# Covering a mixed greasy and charged strand surface with three helices

What does this target ask of a binder? The site lies mostly on neighbouring beta strands, where oily side chains (Phe98, Val105, Ile124, Leu125, Met130, Ile132) sit among acids (Glu37, Glu39, Glu103, Asp127) and bases (Arg49, Arg72, Lys73). A binder has to cover the oily parts without stranding the charges. The target is an organic solvent tolerance-like N-terminal domain-containing protein from unclassified Rhodospirillales, and the binder is a 66-residue, three-helix minibinder.

No structure or outcome here is measured: all are computed, each effect being inferred by comparing how a structure prediction model rates the interfaces.

Target: MTRFLAKPAAALAALVAIFTAPAFADDAFTLRCRVTETETIDSGNPASRAHVFAATLDLKARKFYVFEDSARKYQSGRIEAIHAAGTEVVQLTPPSEFRHGTERVSASGLRLDLRTLVLSEDSILRDGRMTIETDWSGACAKATFRPLPAK

Starting binder: MKFNPNFFKIYVAYLAYKAGVKLSSDDKKDIVNYVAGLYVKDDGEVDPEEFFNKDEEVVEKIKEAQ

The two are predicted to dock like this:
């Protein structure tokens, strides 16, 4: 009886180490991301390219900014949602659907998983029988903090 | 509607496909930035009623890049 209890004490030491480790401390942080953009027209061969960029998120202010992009006007703004149930996911841009003329476009919005630092977005255009799928998927890593621009 | 950069990327791909033009990665990026300047307002919003109303301007920009 007592001899079997000695082995559970070693397992408890491992649990104490888990409780002392911080999982995530800061509400504002900078990421460096490498995402692959994949474009598929109809059922054709996918074309892929990499995008490397830095971004700062401020979860308390619900803002984000993508650095070193000539199109900063359209890649920064207010965080759409922060989901905490189960897996912490930051929805950076809203899911959307939009129709104009004969075309219909839908997008999931940019999503960041705070536990894995995987960034993703899926989108599709349909026009009659034609489809264009554009997917982003990639990983980010914490980087030296760069504050949001004052503006 | 709020701006989504993948809408502009897929829109440029759509117009290039219809025009029979293959774009390099750098040309696609330049044209996406051009498109953002046409449609995105100062507050970062895009009017869905006006989206695609400048297709001919975008197609001409695409053809200049080939």
């Amino acid at each position: 009886m007592t001899r079997f209890l000695a082995k559970p004490a070693a397992a408890l030491a491992a649990l104490v180490a888990i409780f002392t480790a911080p999982a995530f401390a800061d509400d504002a942080f900078t990421l460096r991301c490498r995402v692959t953009e994949t474009e598929t027209i109809d059922s054709g061969n996918p074309a892929s390219r990499a995008h490397v960029f830095a971004a700062t998120l401020d979860l308390k202010a619900r803002k984000f900014y993508v650095f070193e992009d000539s199109a900063r006007k359209y890649q920064s703004g207010r965080i759409e949602a922060i989901h905490a149930a189960g897996t912490e996911v930051v929805q950076l841009t809203p899911p959307s659907e939009f129709r104009h003329g004969t075309e219909r476009v839908s997008a999931s919005g940019l999503r960041l998983d705070l536990r894995t630092l995987v960034l993703s977005e899926d989108s599709i255009l349909r026009d009659g029988r034609m489809t264009i799928e554009t997917d982003w998927s990639g990983a980010c890593a914490k980087a030296t903090f760069r504050p949001l621009p004052a503006k | 509607m709020k701006f989504n950069p993948n809408f502009f990327k897929i829109y440029v791909a759509y117009l290039a496909y219809k025009a029979g033009v293959k774009l390099s990665s750098d040309d696609k990026k330049d044209i996406v930035n051009y498109v953002a300047g046409l449609y995105v307002k100062d507050d970062g919003e895009v009017d869905p009623e006006e989206f695609f109303n400048k297709d001919e301007e975008v197609v001409e920009k695409i053809k200049e890049a080939q």

## Helix 2 and the start of helix 1

Q: What's the likely effect of the mutation Lys29 to Met, in the binder's helix 2?

A: Likely a gain in binding, and a large one; Met29 is carried into the new incumbent. The starting design gives no trustworthy placement on the target, so there are no old contacts to compare. In the new model, Met29 only grazes the target's Arg72. Removing a positive charge near that arginine may help, but so slight a touch does not explain the size of the gain.

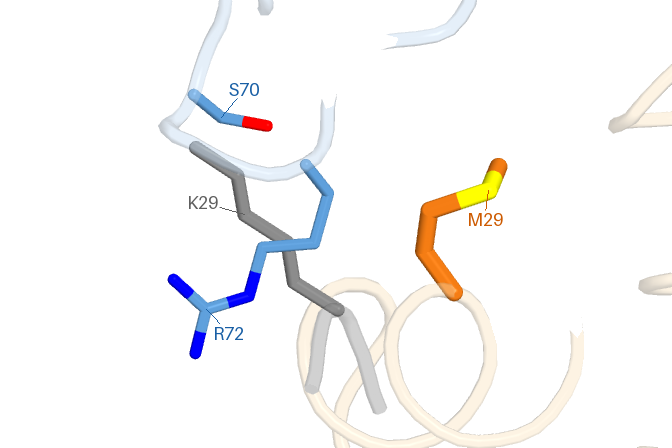
Close-up of Lys29 to Met, with the old side chain in gray, the new one in orange and the target's Ser70 and Arg72 in blue. These views use one predicted model apiece and draw its polar contacts as dashes; the discussion ignores those that don't recur across predictions.

Q: True or false: compared with the incumbent, the mutation Pro5 to Phe, at the start of helix 1, changes binding to the target very little?

A: False; binding is predicted to deteriorate, by a wide margin, and the incumbent stays. Both Pro5 and Phe5 rest against the target's Tyr74, but the whole binder shifts. Binder Lys2 loses its salt bridge with target Glu80 and its contact with Pro94, and binder Ser25 loses a hydrogen bond to Glu37. Met29 and Asp30 find new partners at the target's Arg49, Met29 also touching Glu37. The shift, rather than the local contact, probably accounts for the loss.

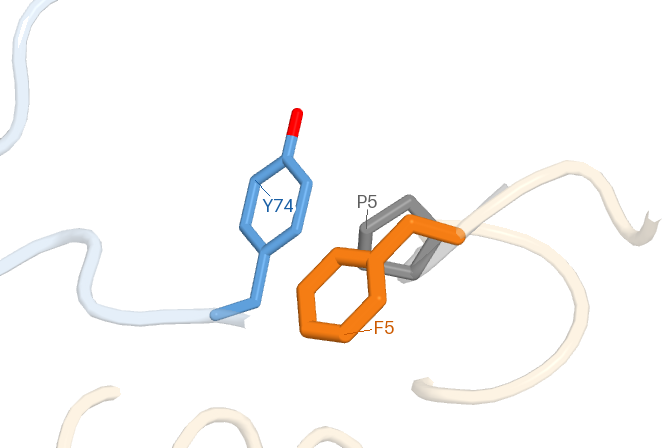
Close-up of Pro5 to Phe beside the target's Tyr74.

Q: Could you be kind and say whether, after the mutations Met1 to Glu, Phe7 to Val and Ser25 to His, the binder attaches to the target better than before?

A: No, it is predicted to attach much less well, and the incumbent stays. In helix 1, Phe7 covers the target's Ser96, Glu97, Phe98, Val105, Ser106 and Ala107; Val7 keeps only Val105. At the N-terminus, Glu1 trades a faint touch on Ser96 for contact with Phe98. In helix 2, His25 gives up Ser25's hydrogen bond to Glu37 for one to Arg49. Valine's smaller size plausibly leaves the oily patch exposed, though three mutations share the result.

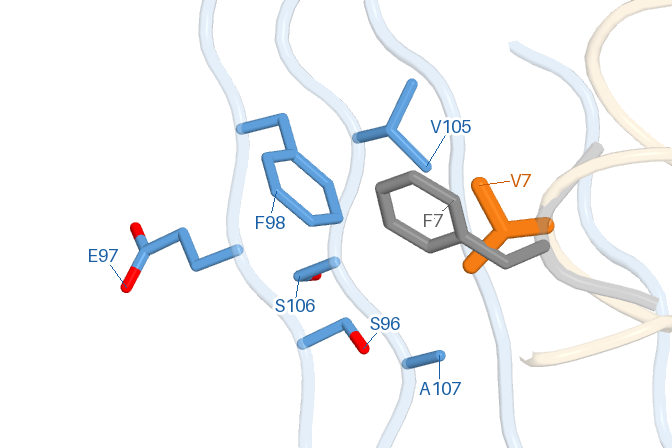
Close-up of Phe7 to Val with the target's Ser96, Glu97, Phe98, Val105, Ser106 and Ala107.

## Helix 1, with helices 2 and 3 beside it

Q: After the mutations Pro5 to Phe, Lys9 to Tyr and Asp55 to Leu, does the binder bind the target more or less avidly?

A: More avidly, it seems from the prediction, by a plain margin; all three mutations join the incumbent. In helix 1, Phe5 now reaches the target's Gln75 as well as Tyr74. Lys9 had a salt bridge with target Glu37; Tyr9 replaces it with a hydrogen bond and also lies against Glu37 and Trp136. In helix 3, Leu55 gives up a faint touch on His100. Elsewhere, binder Asn4 gains a hydrogen bond to Thr93 and Asn6 one to Tyr74, while Lys2 loses Glu80. An aromatic ring at position 9 suits neighbouring Trp136, but the gain cannot be divided among the three. Phe5 alone fared badly earlier, so its company seems to matter.

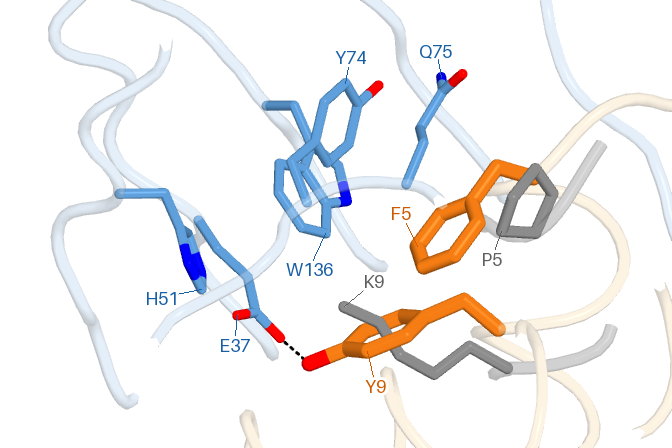
Close-up of Lys9 to Tyr and Pro5 to Phe with the target's Glu37, His51, Tyr74, Gln75 and Trp136.

Q: Is the set Phe7 to Ile, Tyr11 to Leu and Asp30 to Thr an upgrade?

A: No, more of a sidegrade by prediction, so the incumbent stays. In helix 1, Ile7 lets go of the target's Glu97 and Phe98 but holds Ser96, Val105, Ser106 and Ala107. Leu11 leaves His100, Glu103 and Leu125 for Phe98 and Val105. Position 30, in helix 2, has no lasting target contact either way. Leu11 may compensate for Ile7 by covering Phe98 with another oily side chain.

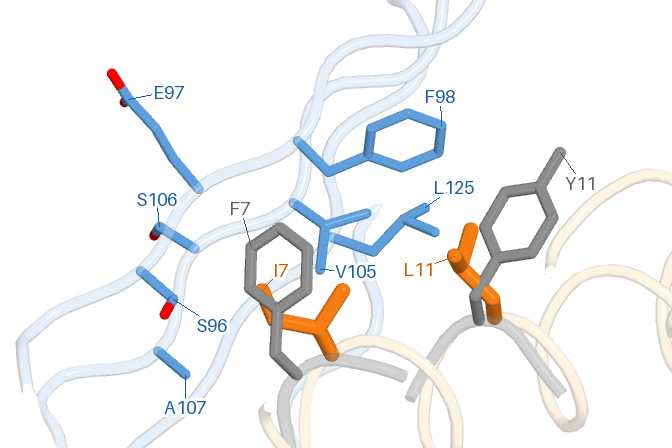
Close-up of Phe7 to Ile and Tyr11 to Leu with the target's Ser96, Glu97, Phe98, Val105, Ser106, Ala107 and Leu125.

Q: Identify the impact of the mutation Pro48 to Ala, in helix 3, on the binding strength of this binder.

A: Predicted binding strength decreases, plainly, and the incumbent stays. Both side chains rest against the target's Phe98, so the local contacts do not explain the loss. The recorded losses are elsewhere: binder Phe5 leaves Tyr74 and Gln75, and binder Asn6 loses its hydrogen bond to Tyr74.

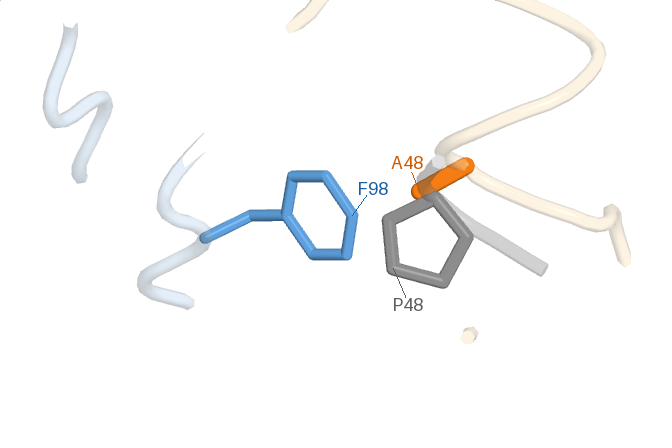
Close-up of Pro48 to Ala beside the target's Phe98.

## The N-terminal segment and its neighbours

Q: What's the likely effect of the mutations Phe3 to Asn, Lys28 to Asn and Glu49 to Ala?

A: Likely a loss in binding, and a large one; the incumbent stays. Near the N-terminus, Phe3 and Asn3 both make only glancing contacts. In helix 2, Lys28's salt bridge with the target's Glu39 disappears, as uncharged asparagine cannot form one. In helix 3, Glu49 contacts Phe98 and hydrogen-bonds to His100, whereas Ala49 merely grazes both. The lost polar partners probably contribute, but no single mutation can be blamed.

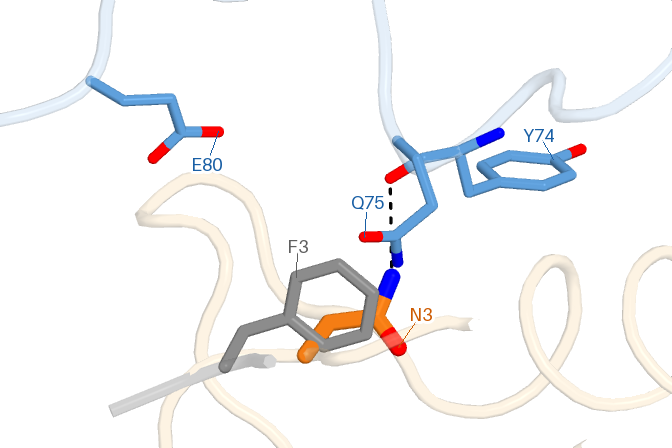
Close-up of Phe3 to Asn with the target's Tyr74, Gln75 and Glu80.

Q: True or false: the mutations Phe3 to His, Asn4 to Arg and Phe7 to Tyr leave binding to the target much as it is in the incumbent?

A: False; binding is predicted to deteriorate greatly, and the incumbent stays. His3 gains a hydrogen bond to the target's Glu80 and contact with Gln75. Arg4 loses Asn4's hydrogen bonds to Thr93 and Glu121, keeping a faint touch on Tyr74. Tyr7 hydrogen-bonds to Ser96 and to the backbone of Glu97, yet no longer covers Ser106. The binder also shifts. Tyrosine's added polar group may suit this oily patch poorly, but the three effects are not separated.

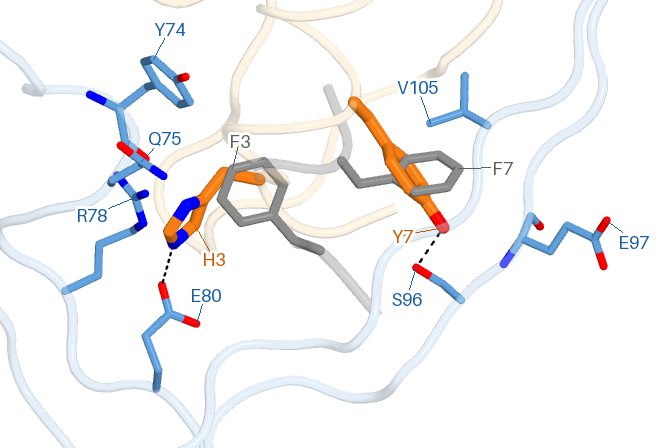
Close-up of Phe7 to Tyr and Phe3 to His with the target's Tyr74, Gln75, Arg78, Glu80, Ser96, Glu97 and Val105.

## From the edge of helix 2 to the Phe98 and His100 strand

Q: Could you be kind and say whether, after the mutation Asp27 to Glu, in helix 2, the binder attaches to the target better than before?

A: No, about as before, according to the prediction; the incumbent stays. Neither side chain holds a lasting contact with the target, and the negative charge is unchanged, so little difference is expected.

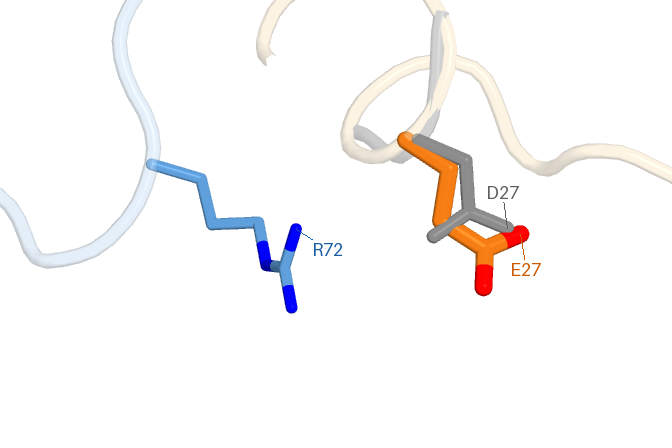
Close-up of Asp27 to Glu with the target's Arg72.

Q: After the mutation Phe7 to Trp, in helix 1, does the binder bind the target more or less avidly?

A: Less avidly, it seems from the model, and by a wide margin; the incumbent stays. Trp7 adds a hydrogen bond to the target's Ser96 and keeps Phe98 and Val105, but leaves Glu97, Ser106 and Ala107. Binder Asn4 also loses its hydrogen bonds to Thr93 and Glu121. The larger ring is probably too bulky for the space that Phe7 fills.

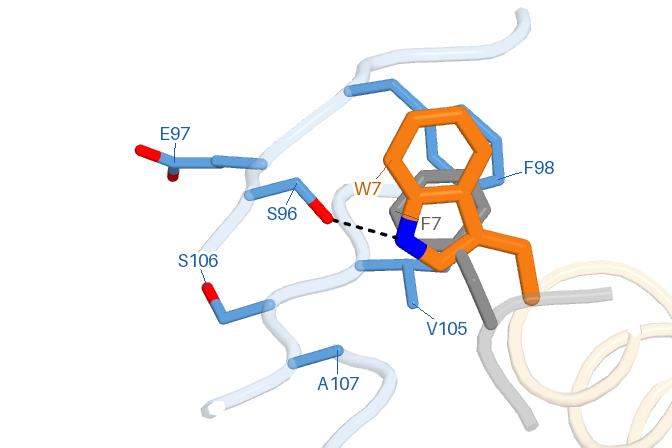
Close-up of Phe7 to Trp with the target's Ser96, Glu97, Phe98, Val105, Ser106 and Ala107.

Q: Is the mutation Asn53 to Tyr, in helix 3, an upgrade?

A: No, more of a sidegrade by prediction, and the incumbent stays. Asn53 only brushes the target's His100, and Tyr53 has no lasting contact at all. Binder Phe52 loses Val105, at no visible cost. With so little contact to begin with, this position probably matters little.

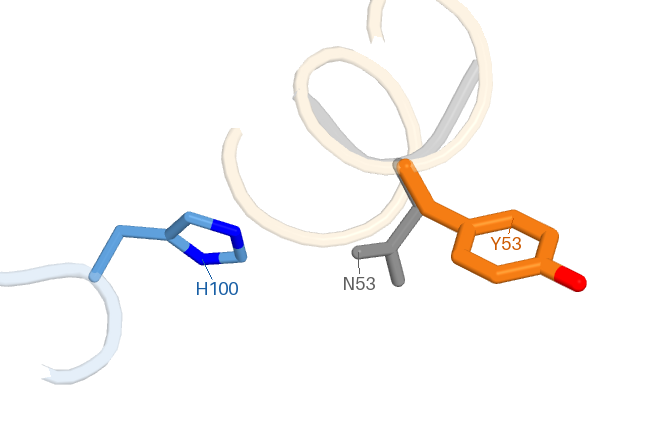
Close-up of Asn53 to Tyr beside the target's His100.

Q: Identify the impact of the mutation Tyr11 to Asn, in helix 1, on the binding strength of this binder.

A: Predicted binding strength decreases sharply, and the incumbent stays. Tyr11 lies against the target's His100, Glu103 and Leu125; Asn11 offers only faint touches to Glu103, Val105 and Leu125. Binder Tyr14 loses its hydrogen bond to Glu103 too. Asparagine is probably too small and too polar to replace the ring.

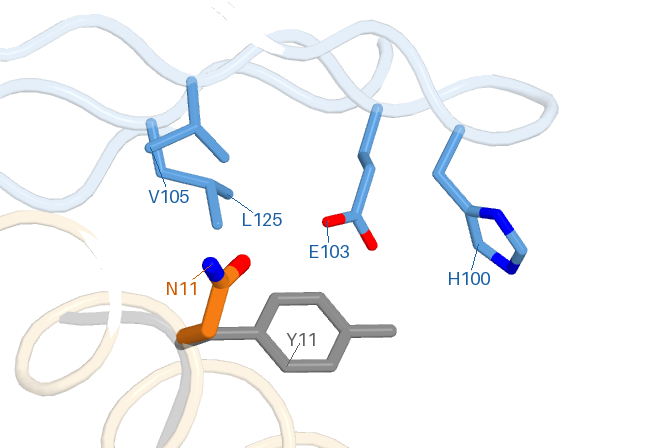
Close-up of Tyr11 to Asn with the target's His100, Glu103, Val105 and Leu125.

## Helix 2's outer side and the oily centre

Q: What's the likely effect of the mutation Asp30 to Ser, in helix 2?

A: Likely no real change, so the incumbent stays. Neither side chain has a lasting target contact. Small rearrangements appear near the N-terminus, where binder Phe3 takes up Tyr74 and Gln75 while Phe5 leaves Tyr74 for Ala71. These seem to balance out.

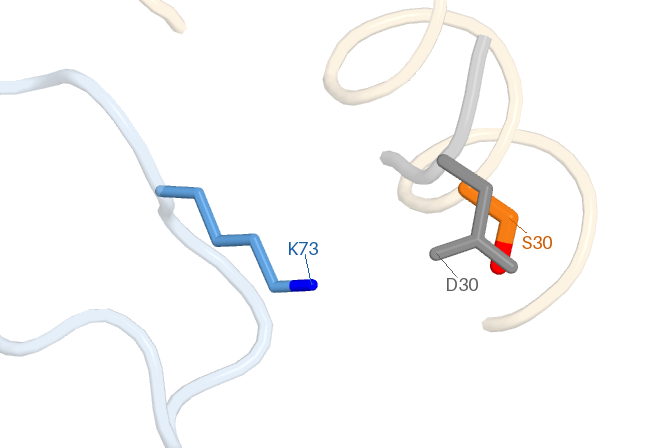
Close-up of Asp30 to Ser with the target's Lys73.

Q: True or false: compared with the incumbent, the mutations Phe7 to Leu, Pro48 to Ala and Asn53 to Glu change binding to the target very little?

A: True, as far as the prediction goes; the incumbent stays. Leu7 gives up the target's Glu97 and Phe98 but keeps Ser96, Val105, Ser106 and Ala107. Ala48 still meets Phe98, and Glu53, like Asn53, only brushes His100. Leucine is oily enough to keep much of the patch covered. Why Ala48 costs nothing visible here, after a predicted loss on its own, is not clear from the contacts.

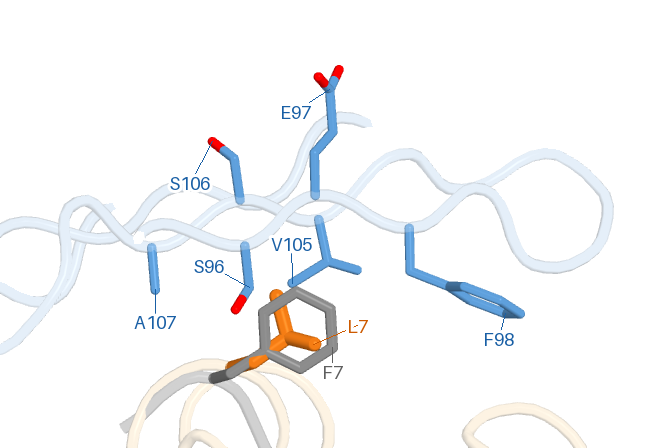
Close-up of Phe7 to Leu with the target's Ser96, Glu97, Phe98, Val105, Ser106 and Ala107.

Q: Could you be kind and say whether the mutations Phe3 to Ile, Ile10 to Leu and Asn33 to Asp help the binder attach to the target better than before?

A: No, it is predicted to attach less well, by a plain margin, and the incumbent stays. Ile3 loses Phe3's faint touches. In helix 1, Leu10 exchanges the target's Leu125 for Val105 and keeps its other neighbours. In helix 2, Asn33 touches Gln75 and Ser76 and hydrogen-bonds to the backbone of Ser76; Asp33 only grazes Ala71. The clearest local loss is at position 33, but the variant does not isolate it.

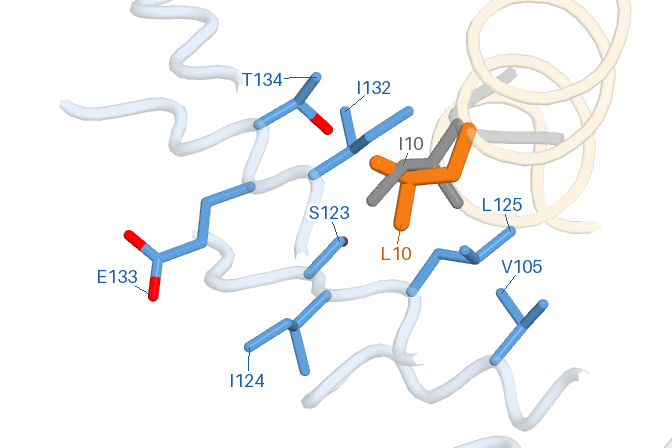
Close-up of Ile10 to Leu with the target's Val105, Ser123, Ile124, Leu125, Ile132, Glu133 and Thr134.

## Helix 3's face and the acidic rim

Q: After the mutations Asp30 to Arg, Glu49 to Ala and Phe52 to Glu, does the binder bind the target more or less avidly?

A: Much less avidly, it seems from the prediction; the incumbent stays. Arg30 finds no lasting partner. In helix 3, Ala49 loses the target's Phe98 and His100 entirely. Phe52 covers Phe98, His100 and Val105, while Glu52 keeps only His100, now with a hydrogen bond. A charged side chain is probably a poor substitute beside Phe98 and Val105, though the mutations act together.

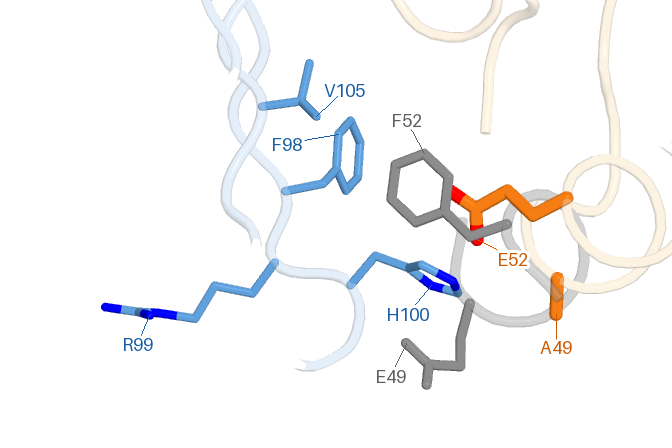
Close-up of Phe52 to Glu and Glu49 to Ala with the target's Phe98, Arg99, His100 and Val105.

Q: Is the mutation Tyr14 to Glu, in helix 1, an upgrade?

A: No, a downgrade, by a plain predicted margin, and the incumbent stays. Tyr14 hydrogen-bonds to the target's Glu103 and Asp127 and lies against Leu125, Met130 and Ile132. Glu14 keeps those oily neighbours but loses both hydrogen bonds. Its negative charge now sits near two acids, and the repulsion is a likely cause, even though binder Lys18 gains a salt bridge with Glu103.

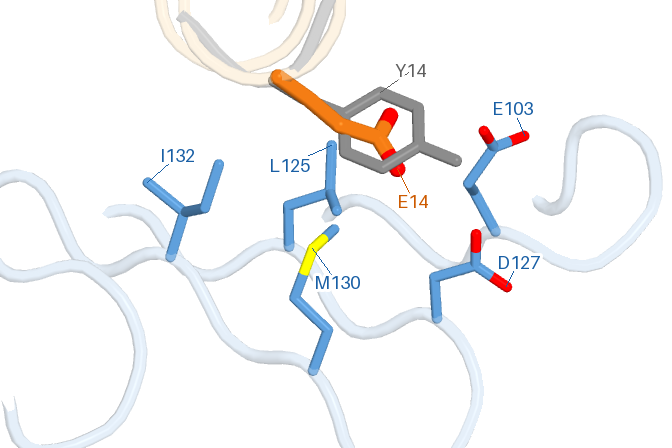
Close-up of Tyr14 to Glu with the target's Glu103, Leu125, Asp127, Met130 and Ile132.

Q: Identify the impact of the mutations Phe7 to Gln, Lys18 to Arg and Lys28 to Asp on the binding strength of this binder.

A: Predicted binding strength decreases greatly, and the incumbent stays. Gln7 hydrogen-bonds to the target's Ser96 and to the backbone of Val105, but no longer covers Phe98. Arg18 moves its salt bridge from Asp127 to Glu103. Asp28, its charge reversed, pairs with Arg49 instead of Glu39. Polar Gln7 probably covers the oily patch poorly, though its share of the loss is unknown.

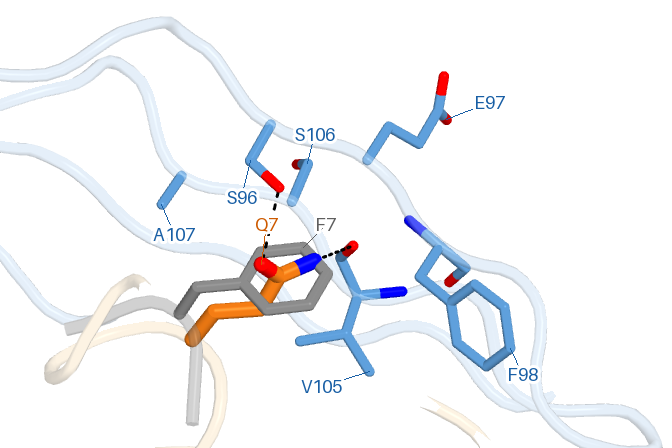
Close-up of Phe7 to Gln with the target's Ser96, Glu97, Phe98, Val105, Ser106 and Ala107.

## The whole interface

The overall best is the variant with Phe5, Tyr9 and Leu55, built on Met29. It is predicted to be far better than the starting design, with a confidently modelled interface.

Final binder: MKFNFNFFYIYVAYLAYKAGVKLSSDDKMDIVNYVAGLYVKDDGEVDPEEFFNKLEEVVEKIKEAQ

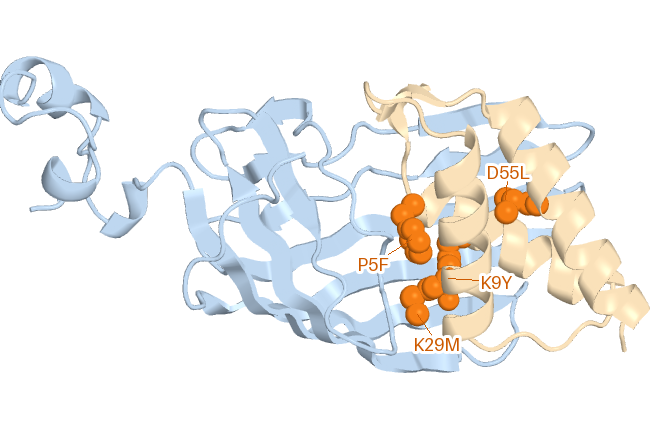
The whole final complex, with the target in pale blue, the binder in pale orange and the side chains that differ from the start as orange spheres.

## What this target wants from a binder

The predictions favor an oily, well-fitted helix 1. Position 7 wants phenylalanine against Phe98, Val105 and Ala107. Leucine or isoleucine passes in combination, tryptophan alone costs much, and valine, tyrosine and glutamine appear only in variants that do badly. Position 10 suits an oily side chain over Ile124 and Ile132.

Tyrosine suits positions 11 and 14. Asparagine at 11 is costly, while leucine there is tolerated alongside Ile7. At 14, avoid a negative charge facing Glu103 and Asp127. Tyr9, beside Glu37 and Trp136, belongs to the best design, but its own share is untested.

On helix 3, proline at 48 is favored when tested alone. Phe52 and Glu49 appear to serve Phe98 and His100, though their replacements came only in groups. On helix 2, a positive charge at 28 matches Glu39 and asparagine at 33 matches Ser76, with the same caution. Met29 is strongly favored over lysine, for reasons the contacts leave open.

Positions 27, 30 and 53 have little target contact, and the changes tried there alone make no real difference. They are freer places to adjust other properties.